The starting design is a 118-residue nanobody that finds no well-defined way to sit on its target, an XRE family transcriptional regulator from Alicyclobacillus (possibly a single domain of it). Nothing here is measured in a laboratory: structures and binding effects alike are computed.

Target sequence: MMTKTLGQRLKERRLAMQLTVKQAAEMLNMTERGYRYLEADEKRPSIETAVKIEDHFGIPVREMVDDAEHSA

Starting nanobody: EVQLLESGGGEVQPGGSLRLSCAASGFDFDSALMHWYRQAPGKQREWVSTINSRHPHPYAESVKGRFTISRDNAKNTLYLQMSSLRAEDTAVYYCARLDWDDSTDLVWGQGTLVTVKP

Here is the predicted structure of the unmutated complex.
């Protein structure tokens, strides 16, 4: 079973919702640059942001922890 | 069968107000993540607002302070209260639900036209 990264899942959800990067950032109350770092897997979300990702993109916070164990 | 039926659109003067409604059926509305989108002529559909069980409700920057999303679970109805309307708000407004399983498809209503006269 393949595991997608958080950034990959965010991008897939954003595109499915027909959102621009700007709109996705606005949904998470963050900058476009900060959001791009999340989609690129270059930063981890804060706990507050992780809850917003679950609420708005439907990605459970618990599943974001698994991705963190594979950071280089 | 999932159905989303928008209503409440019409013609309005700049600075005016409208309340859009979206009647939902065929799914568990109480647990659904619901959205409003709009599409101006010749443009792609753009996100307007999302409502969930948590606060705050997010809004597109262009509508913050002027639009309020809400829901009435007893009536299976989603609302968008629009005020201080501008010509740029002219669009067909759609409600939508996100399928929360493994699907990435949004389910859309037919839309309701809002025209803000110049």
């Amino acid at each position: 079973m393949m595991t997608k990264t958080l950034g990959q899942r965010l991008k897939e959800r954003r595109l499915a919702m027909q959102l621009t990067v700007k709109q996705a950032a606005e949904m998470l109350n963050m900058t476009e640059r900060g959001y791009r770092y999340l989609e690129a897997d270059e930063k981890r979300p804060s706990i507050e942001t992780a809850v917003k990702i679950e609420d708005h993109f439907g990605i459970p916070v618990r599943e974001m922890v698994d991705d963190a164990e594979h950071s280089a | 069968e999932v159905q989303l039926l928008e209503s409440g659109g019409g013609e309005v003067q700049p600075g005016g107000s409208l309340r859009l409604s979206c009647a939902a059926s065929g799914f568990d509305f109480d647990s659904a993540l619901m959205h409003w989108y709009r599409q101006a002529p010749g443009k792609q559909r753009e996100w307007v607002s999302t409502i969930n069980s948590r606060h705050p409700h997010p809004y597109a920057e262009s509508v913050k302070g002027r639009f309020t999303i809400s829901r009435d679970n007893a009536k299976n109805t989603l609302y968008l209260q629009m005020s201080s309307l501008r010509a740029e708000d002219t669009a067909v407004y759609y409600c939508a639900r996100l399928d929360w399983d493994d699907s990435t498809d949004l389910v859309w209503g037919q839309g309701t036209l809002v025209t803000v006269k110049p």

Residues are numbered sequentially along each chain, without an antibody numbering scheme. Each mutant is made from, and compared with, the best design so far, called the incumbent.

Does changing aspartate 102 to leucine, in the binder's CDR3 loop, hurt or help binding to the target?

Prediction: It helps, and this mutant becomes the incumbent. The nanobody now takes up a defined position, although Leu102 makes no lasting contact with the target. Removing a negative charge may favor a useful loop shape, but direct contacts do not explain the gain.

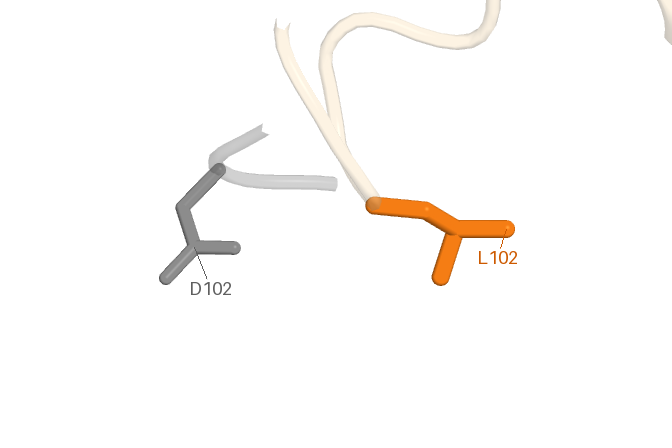
Aspartate 102 (gray) to leucine (orange), with the old binder overlaid on the new pose and no target residue, otherwise blue, near enough to draw. Throughout, dashed lines are the polar contacts of just the one model drawn; the discussion ignores those that don't recur across predictions.

Does tryptophan 100 to proline, also in CDR3, reduce the binder's affinity?

Prediction: Yes, affinity seems to decrease, so Trp100 stays. It rests against the target's Arg13, Ala16, Met17, Phe57 and Gly58 and hydrogen bonds to the backbone of target His56. Proline offers neither a broad aromatic surface nor a hydrogen bond donor, which may be why the mutant cannot be placed reliably.

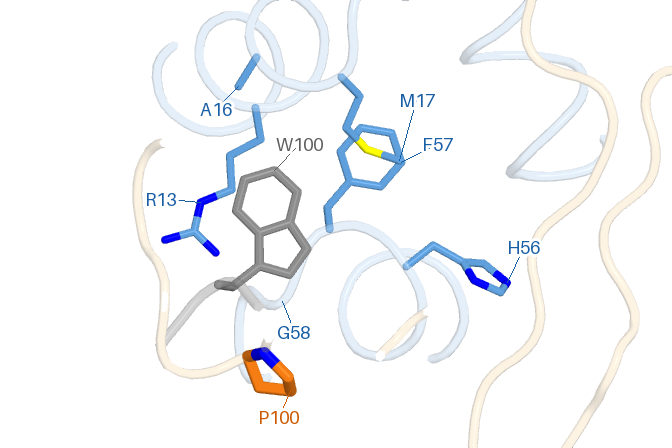
Tryptophan 100 to proline, overlaid on the earlier pose among target Arg13, Ala16, Met17, His56, Phe57 and Gly58.

Which way does affinity move with arginine 54 to asparagine, in CDR2?

Prediction: Downward, and the incumbent stands. Arg54 forms salt bridges with the target's Glu54 and Asp55. Asparagine is short and neutral, so it cannot pair with these acids in the same way, and the binder's position becomes uncertain.

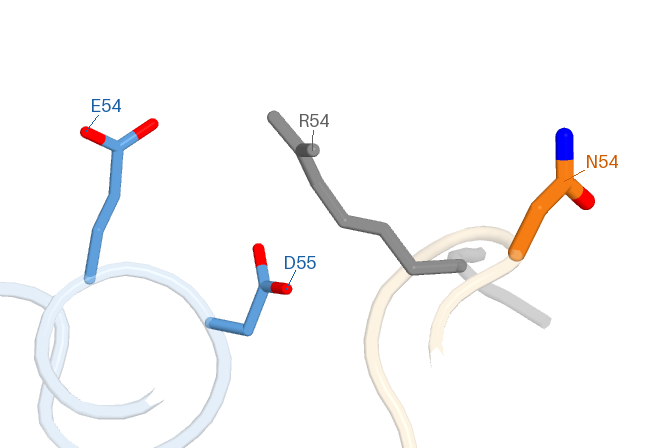
Arginine 54 to asparagine, beside target Glu54 and Asp55.

Does leucine 33 to alanine, in CDR1, hurt or help binding?

Prediction: Neither, so leucine is retained. Leu33 only grazes target Asp55 and His56, and alanine has no consistent contact. The binder's Trp47 also loses its packing against target Glu26. These contacts appear to contribute little in this design.

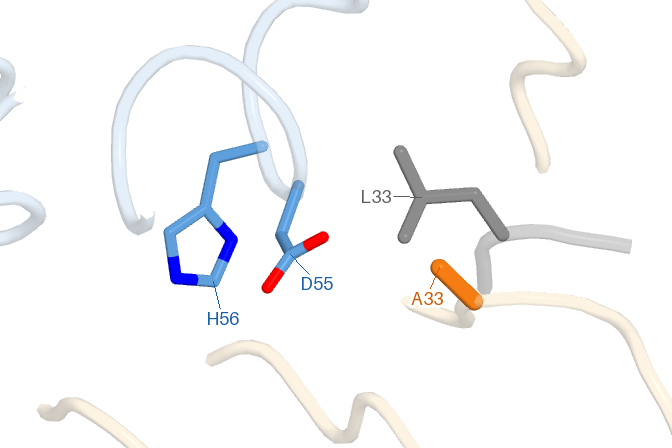
Leucine 33 to alanine, near target Asp55 and His56.

Does leucine 98 to glutamine, in CDR3, reduce affinity?

Prediction: No, affinity seems to increase, and Gln98 joins Leu102 in the incumbent. Both the old and new side chains just brush target Met17. The difference appears elsewhere, as the binder's framework residue Glu61 gains a backbone hydrogen bond to target Glu26. The polar substitution may act indirectly, by adjusting how the nanobody sits.

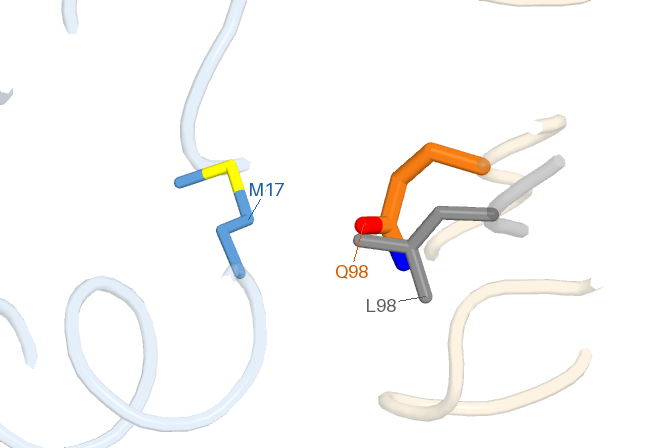
Leucine 98 to glutamine, next to target Met17.

In which direction does proline 56 to arginine, in CDR2, move affinity?

Prediction: Sharply downward, and the substitution is dropped. Pro56 has no persistent contact in the incumbent, yet with arginine there is no convincing bound arrangement. Lost contacts cannot account for this. Proline may help shape the loop, or the long, charged replacement may be hard to accommodate.

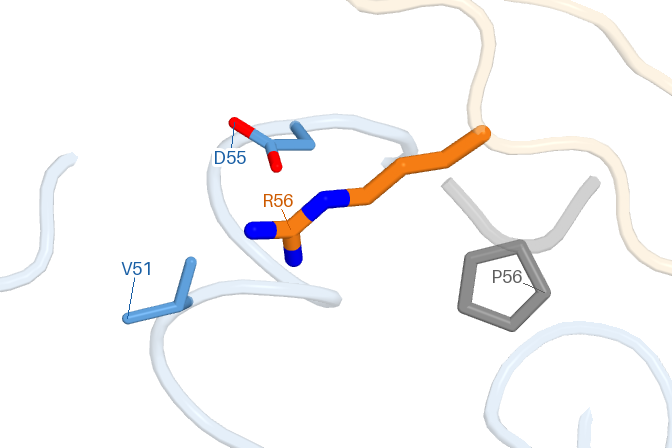
Proline 56 to arginine, overlaid on the earlier pose near target Val51 and Asp55.

Is binding hurt or helped by leucine 33 to isoleucine, in CDR1?

Prediction: It is hurt badly, so Leu33 remains. In this incumbent leucine lies against target His56. Isoleucine touches Asp55 as well, while binder Asn52 and Arg54 gain packing on Asp55 and Arg54 gains a salt bridge to target Glu54. However, the binder's Trp100 loses target Arg13, Met17 and its hydrogen bond to His56. Since alanine is tolerated in an earlier incumbent, the trouble may be isoleucine's branch near the backbone, shifting the binder at the tryptophan's expense.

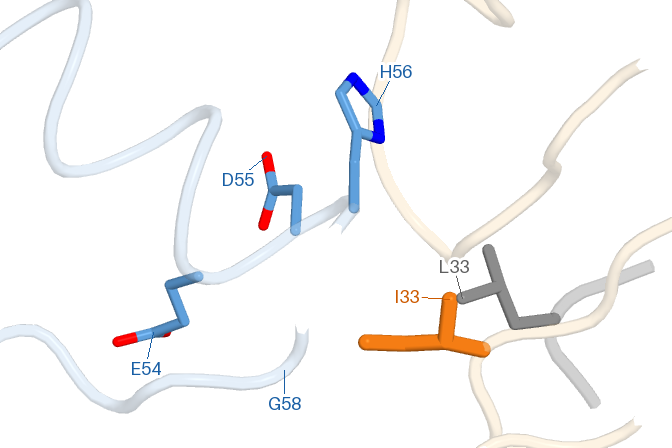
Leucine 33 to isoleucine, with target Glu54, Asp55, His56 and Gly58.

Does serine 53 to proline, in CDR2, lower affinity?

Prediction: No, affinity seems steady, and the incumbent is unchanged. Neither residue keeps in contact with the target. The loop apparently accepts a more restricted backbone here without benefiting from it.

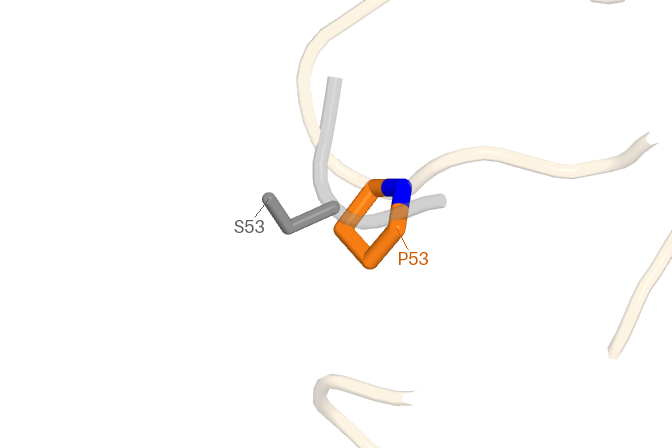
Serine 53 to proline, with no target residue close enough to show.

Where does affinity go with leucine 106 to proline, in CDR3?

Prediction: Far downward, so leucine stays. Leu106 makes a hydrophobic contact with target Met17, whereas the proline mutant has no clear placement. Proline has less reach and also constrains the backbone, and either effect could be responsible.

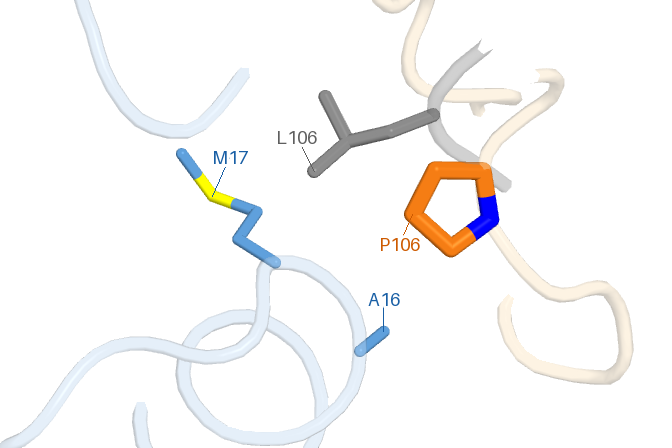
Leucine 106 to proline, beside target Ala16 and Met17.

Does proline 58 to histidine, in CDR2, hurt or help binding?

Prediction: It hurts greatly, and the mutant is set aside. Pro58 nestles against target Met27 and His56. With histidine the complex is no longer well defined, suggesting that a larger, more polar ring fits poorly in this spot.

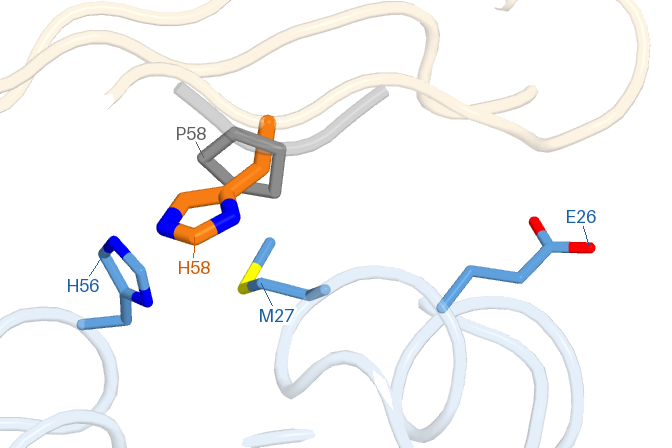
Proline 58 to histidine, overlaid on the earlier pose by target Glu26, Met27 and His56.

Does leucine 106 to valine, in CDR3, reduce affinity?

Prediction: Yes, affinity seems to fall steeply, and Leu106 is kept. As with proline, a binder that leans on target Met17 gives way to one with no dependable position. Valine is hydrophobic and lacks proline's ring, so the two mutants together suggest that leucine's length and shape matter.

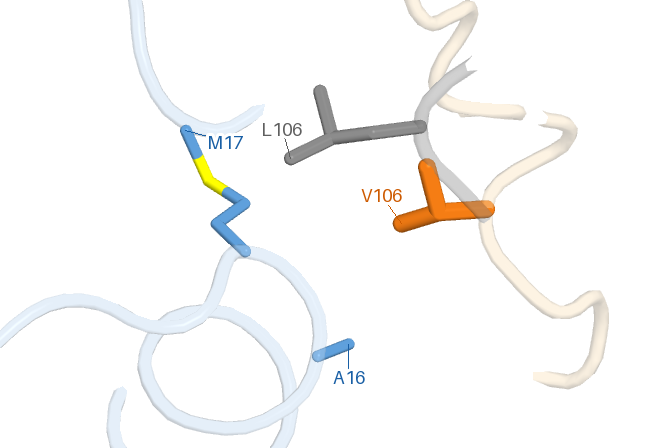
Leucine 106 to valine, beside target Ala16 and Met17.

Which way does affinity move with arginine 54 to tyrosine, in CDR2?

Prediction: Nowhere much; it stays about level, and arginine is retained. The incumbent's Arg54 forms a salt bridge with target Asp55, while tyrosine has no regular partner on the target. The salt bridge therefore seems dispensable in this case, though the contacts do not reveal how tyrosine compensates.

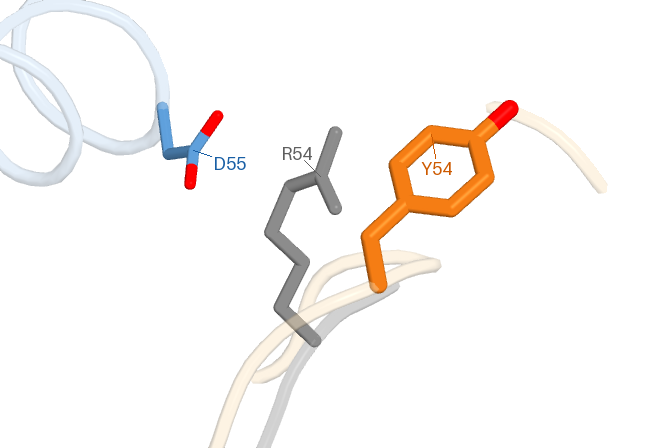
Arginine 54 to tyrosine, near target Asp55.

Does tryptophan 100 to asparagine, in CDR3, hurt or help binding?

Prediction: It hurts severely, and the incumbent holds. Trp100 here spans target Arg13, Met17, His56, Phe57 and Gly58, with its hydrogen bond to the His56 backbone. Asparagine can also donate a hydrogen bond, yet the mutant fails to settle on the target. Together with the proline result, this points to a need for the large ring.

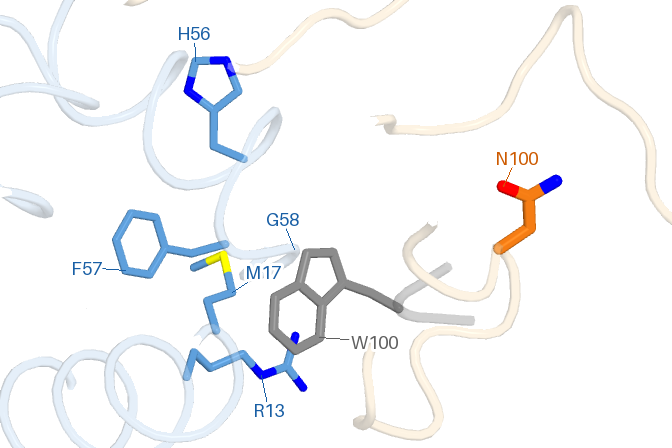
Tryptophan 100 to asparagine, overlaid on the earlier pose among target Arg13, Met17, His56, Phe57 and Gly58.

Does arginine 54 to glutamine, in CDR2, weaken affinity?

Prediction: Yes, affinity seems to decrease a great deal, so glutamine is not adopted. The salt bridge to target Asp55 becomes simple packing, and binder Trp100 loses its hydrogen bond to target His56. Because tyrosine gives up the charge without penalty, that more distant disturbance may be an important part of the cost.

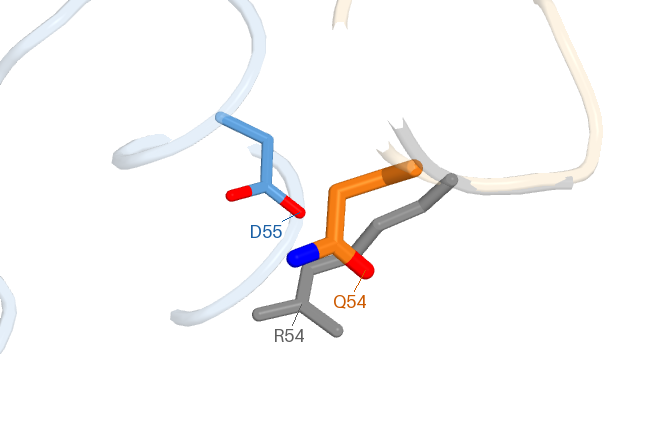
Arginine 54 to glutamine, near target Asp55.

In which direction does arginine 54 to glutamate take affinity?

Prediction: Steeply downward, leaving the incumbent in place. The positive partner of target Asp55 becomes negative, and no reliable binding position emerges. Repulsion between the two acids is a plausible cause.

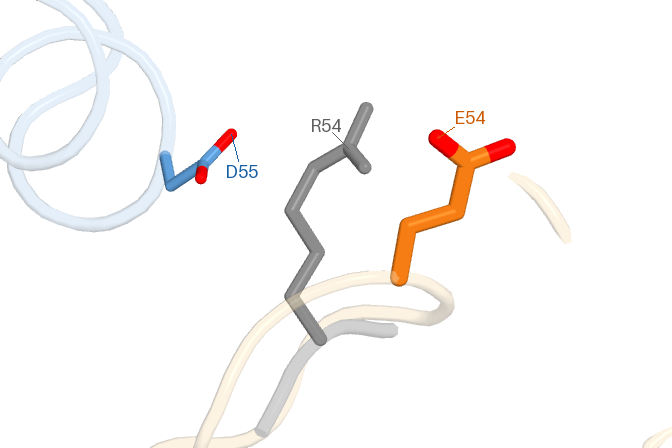
Arginine 54 to glutamate, near target Asp55.

Is binding hurt or helped by glutamine 98 to tryptophan, in CDR3?

Prediction: It is hurt, and Gln98 stays. Tryptophan presses against target Ala16 and Met17, where glutamine only skims Met17. Meanwhile the binder loses the hydrogen bonds from Glu61 to target Glu26 and from Trp100 to target His56. The extra bulk seems to gain local contact while disturbing the wider fit.

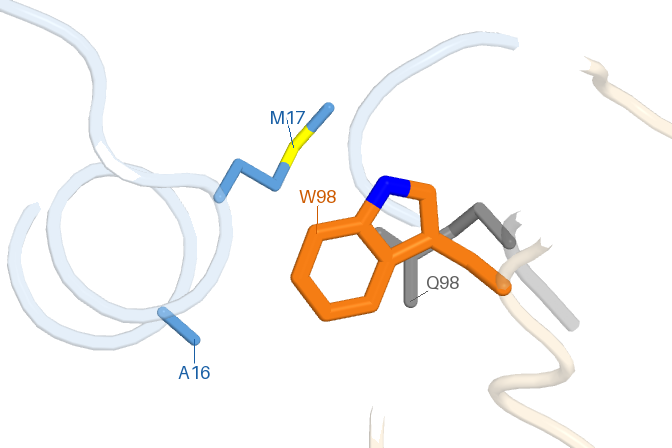
Glutamine 98 to tryptophan, beside target Ala16 and Met17.

Does arginine 54 to alanine, in CDR2, reduce affinity?

Prediction: Yes, affinity seems to decrease, and arginine remains. Alanine touches target Asp55 but cannot form a salt bridge, and binder Trp100 again loses its hydrogen bond to target His56. As with glutamine, a change in CDR2 appears to be felt in CDR3.

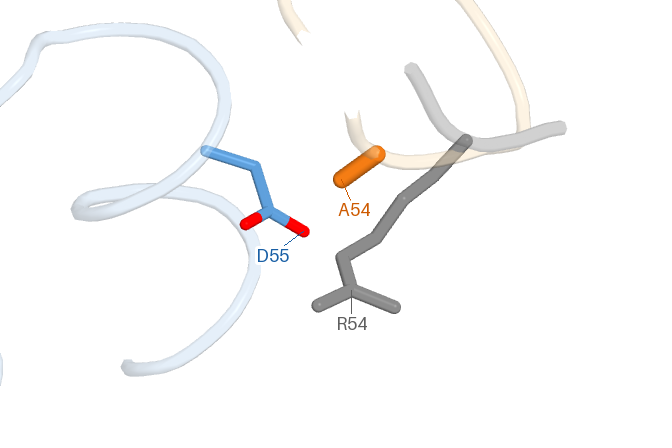
Arginine 54 to alanine, near target Asp55.

Which way does affinity move with proline 58 to alanine, in CDR2?

Prediction: Upward, and this mutant becomes the incumbent. Alanine keeps the contact with target Met27 and gives up the one with His56. Elsewhere, binder Asn52 gains packing against target Asp55, and binder Glu61 against target Glu26. Considering how poorly histidine fares here, a small side chain may let the surrounding surfaces meet more closely.

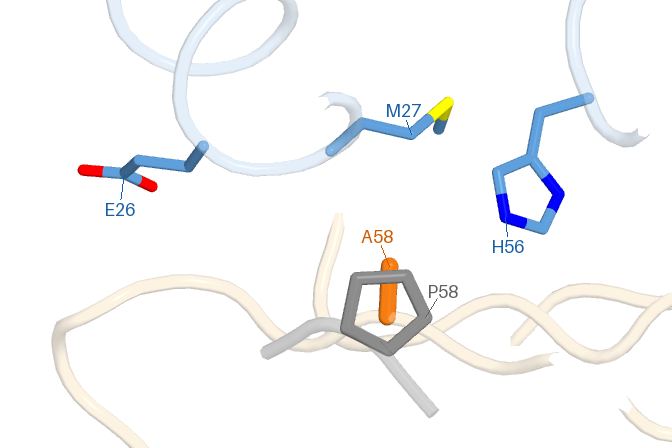
Proline 58 to alanine, with target Glu26, Met27 and His56.

The best design overall thus combines aspartate 102 to leucine, leucine 98 to glutamine and proline 58 to alanine. It is predicted to be a far better binder than the starting nanobody, although confidence in its modelled interface is only moderate.

Final nanobody: EVQLLESGGGEVQPGGSLRLSCAASGFDFDSALMHWYRQAPGKQREWVSTINSRHPHAYAESVKGRFTISRDNAKNTLYLQMSSLRAEDTAVYYCARQDWDLSTDLVWGQGTLVTVKP

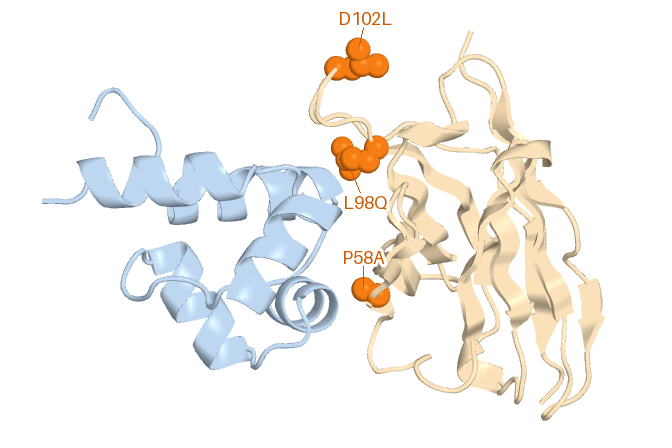
The whole final complex, with the target pale blue, the binder pale orange and the side chains that differ from the start as orange spheres.

What does this target want from a binder? The predictions favor a tryptophan at binder position 100, covering target Arg13, Ala16, Met17, Phe57 and Gly58 and hydrogen bonding to the backbone of His56. Every mutant that keeps a defined position but loses this bond fares worse, even when it adds other contacts. They also favor leucine at 106, with enough reach to meet target Met17.

In CDR2, the predictions favor a small residue at 58, against target Met27, and proline at 56. In the final model that proline joins binder Asn52 and Arg54 around target Asp55. Arginine suits position 54, and only tyrosine matches it among the replacements tried. Binder Leu33 and Thr50 lie against target His56. The framework takes part too: Tyr37 hydrogen bonds to the backbone of target Met17, Trp47 covers target Leu19, Gln23, Glu26 and Met27, and Glu61 meets target Glu26. The importance of these framework residues, like that of Thr50 and Asn52, is untested by substitution.

Glutamine at binder position 98 and leucine at 102 are favored despite making little or no contact, so residues beside the interface deserve attention. The predictions argue against tryptophan at 98, histidine at 58, arginine at 56, isoleucine at 33, smaller side chains at 100 or 106, and glutamate, alanine or an amide side chain at 54.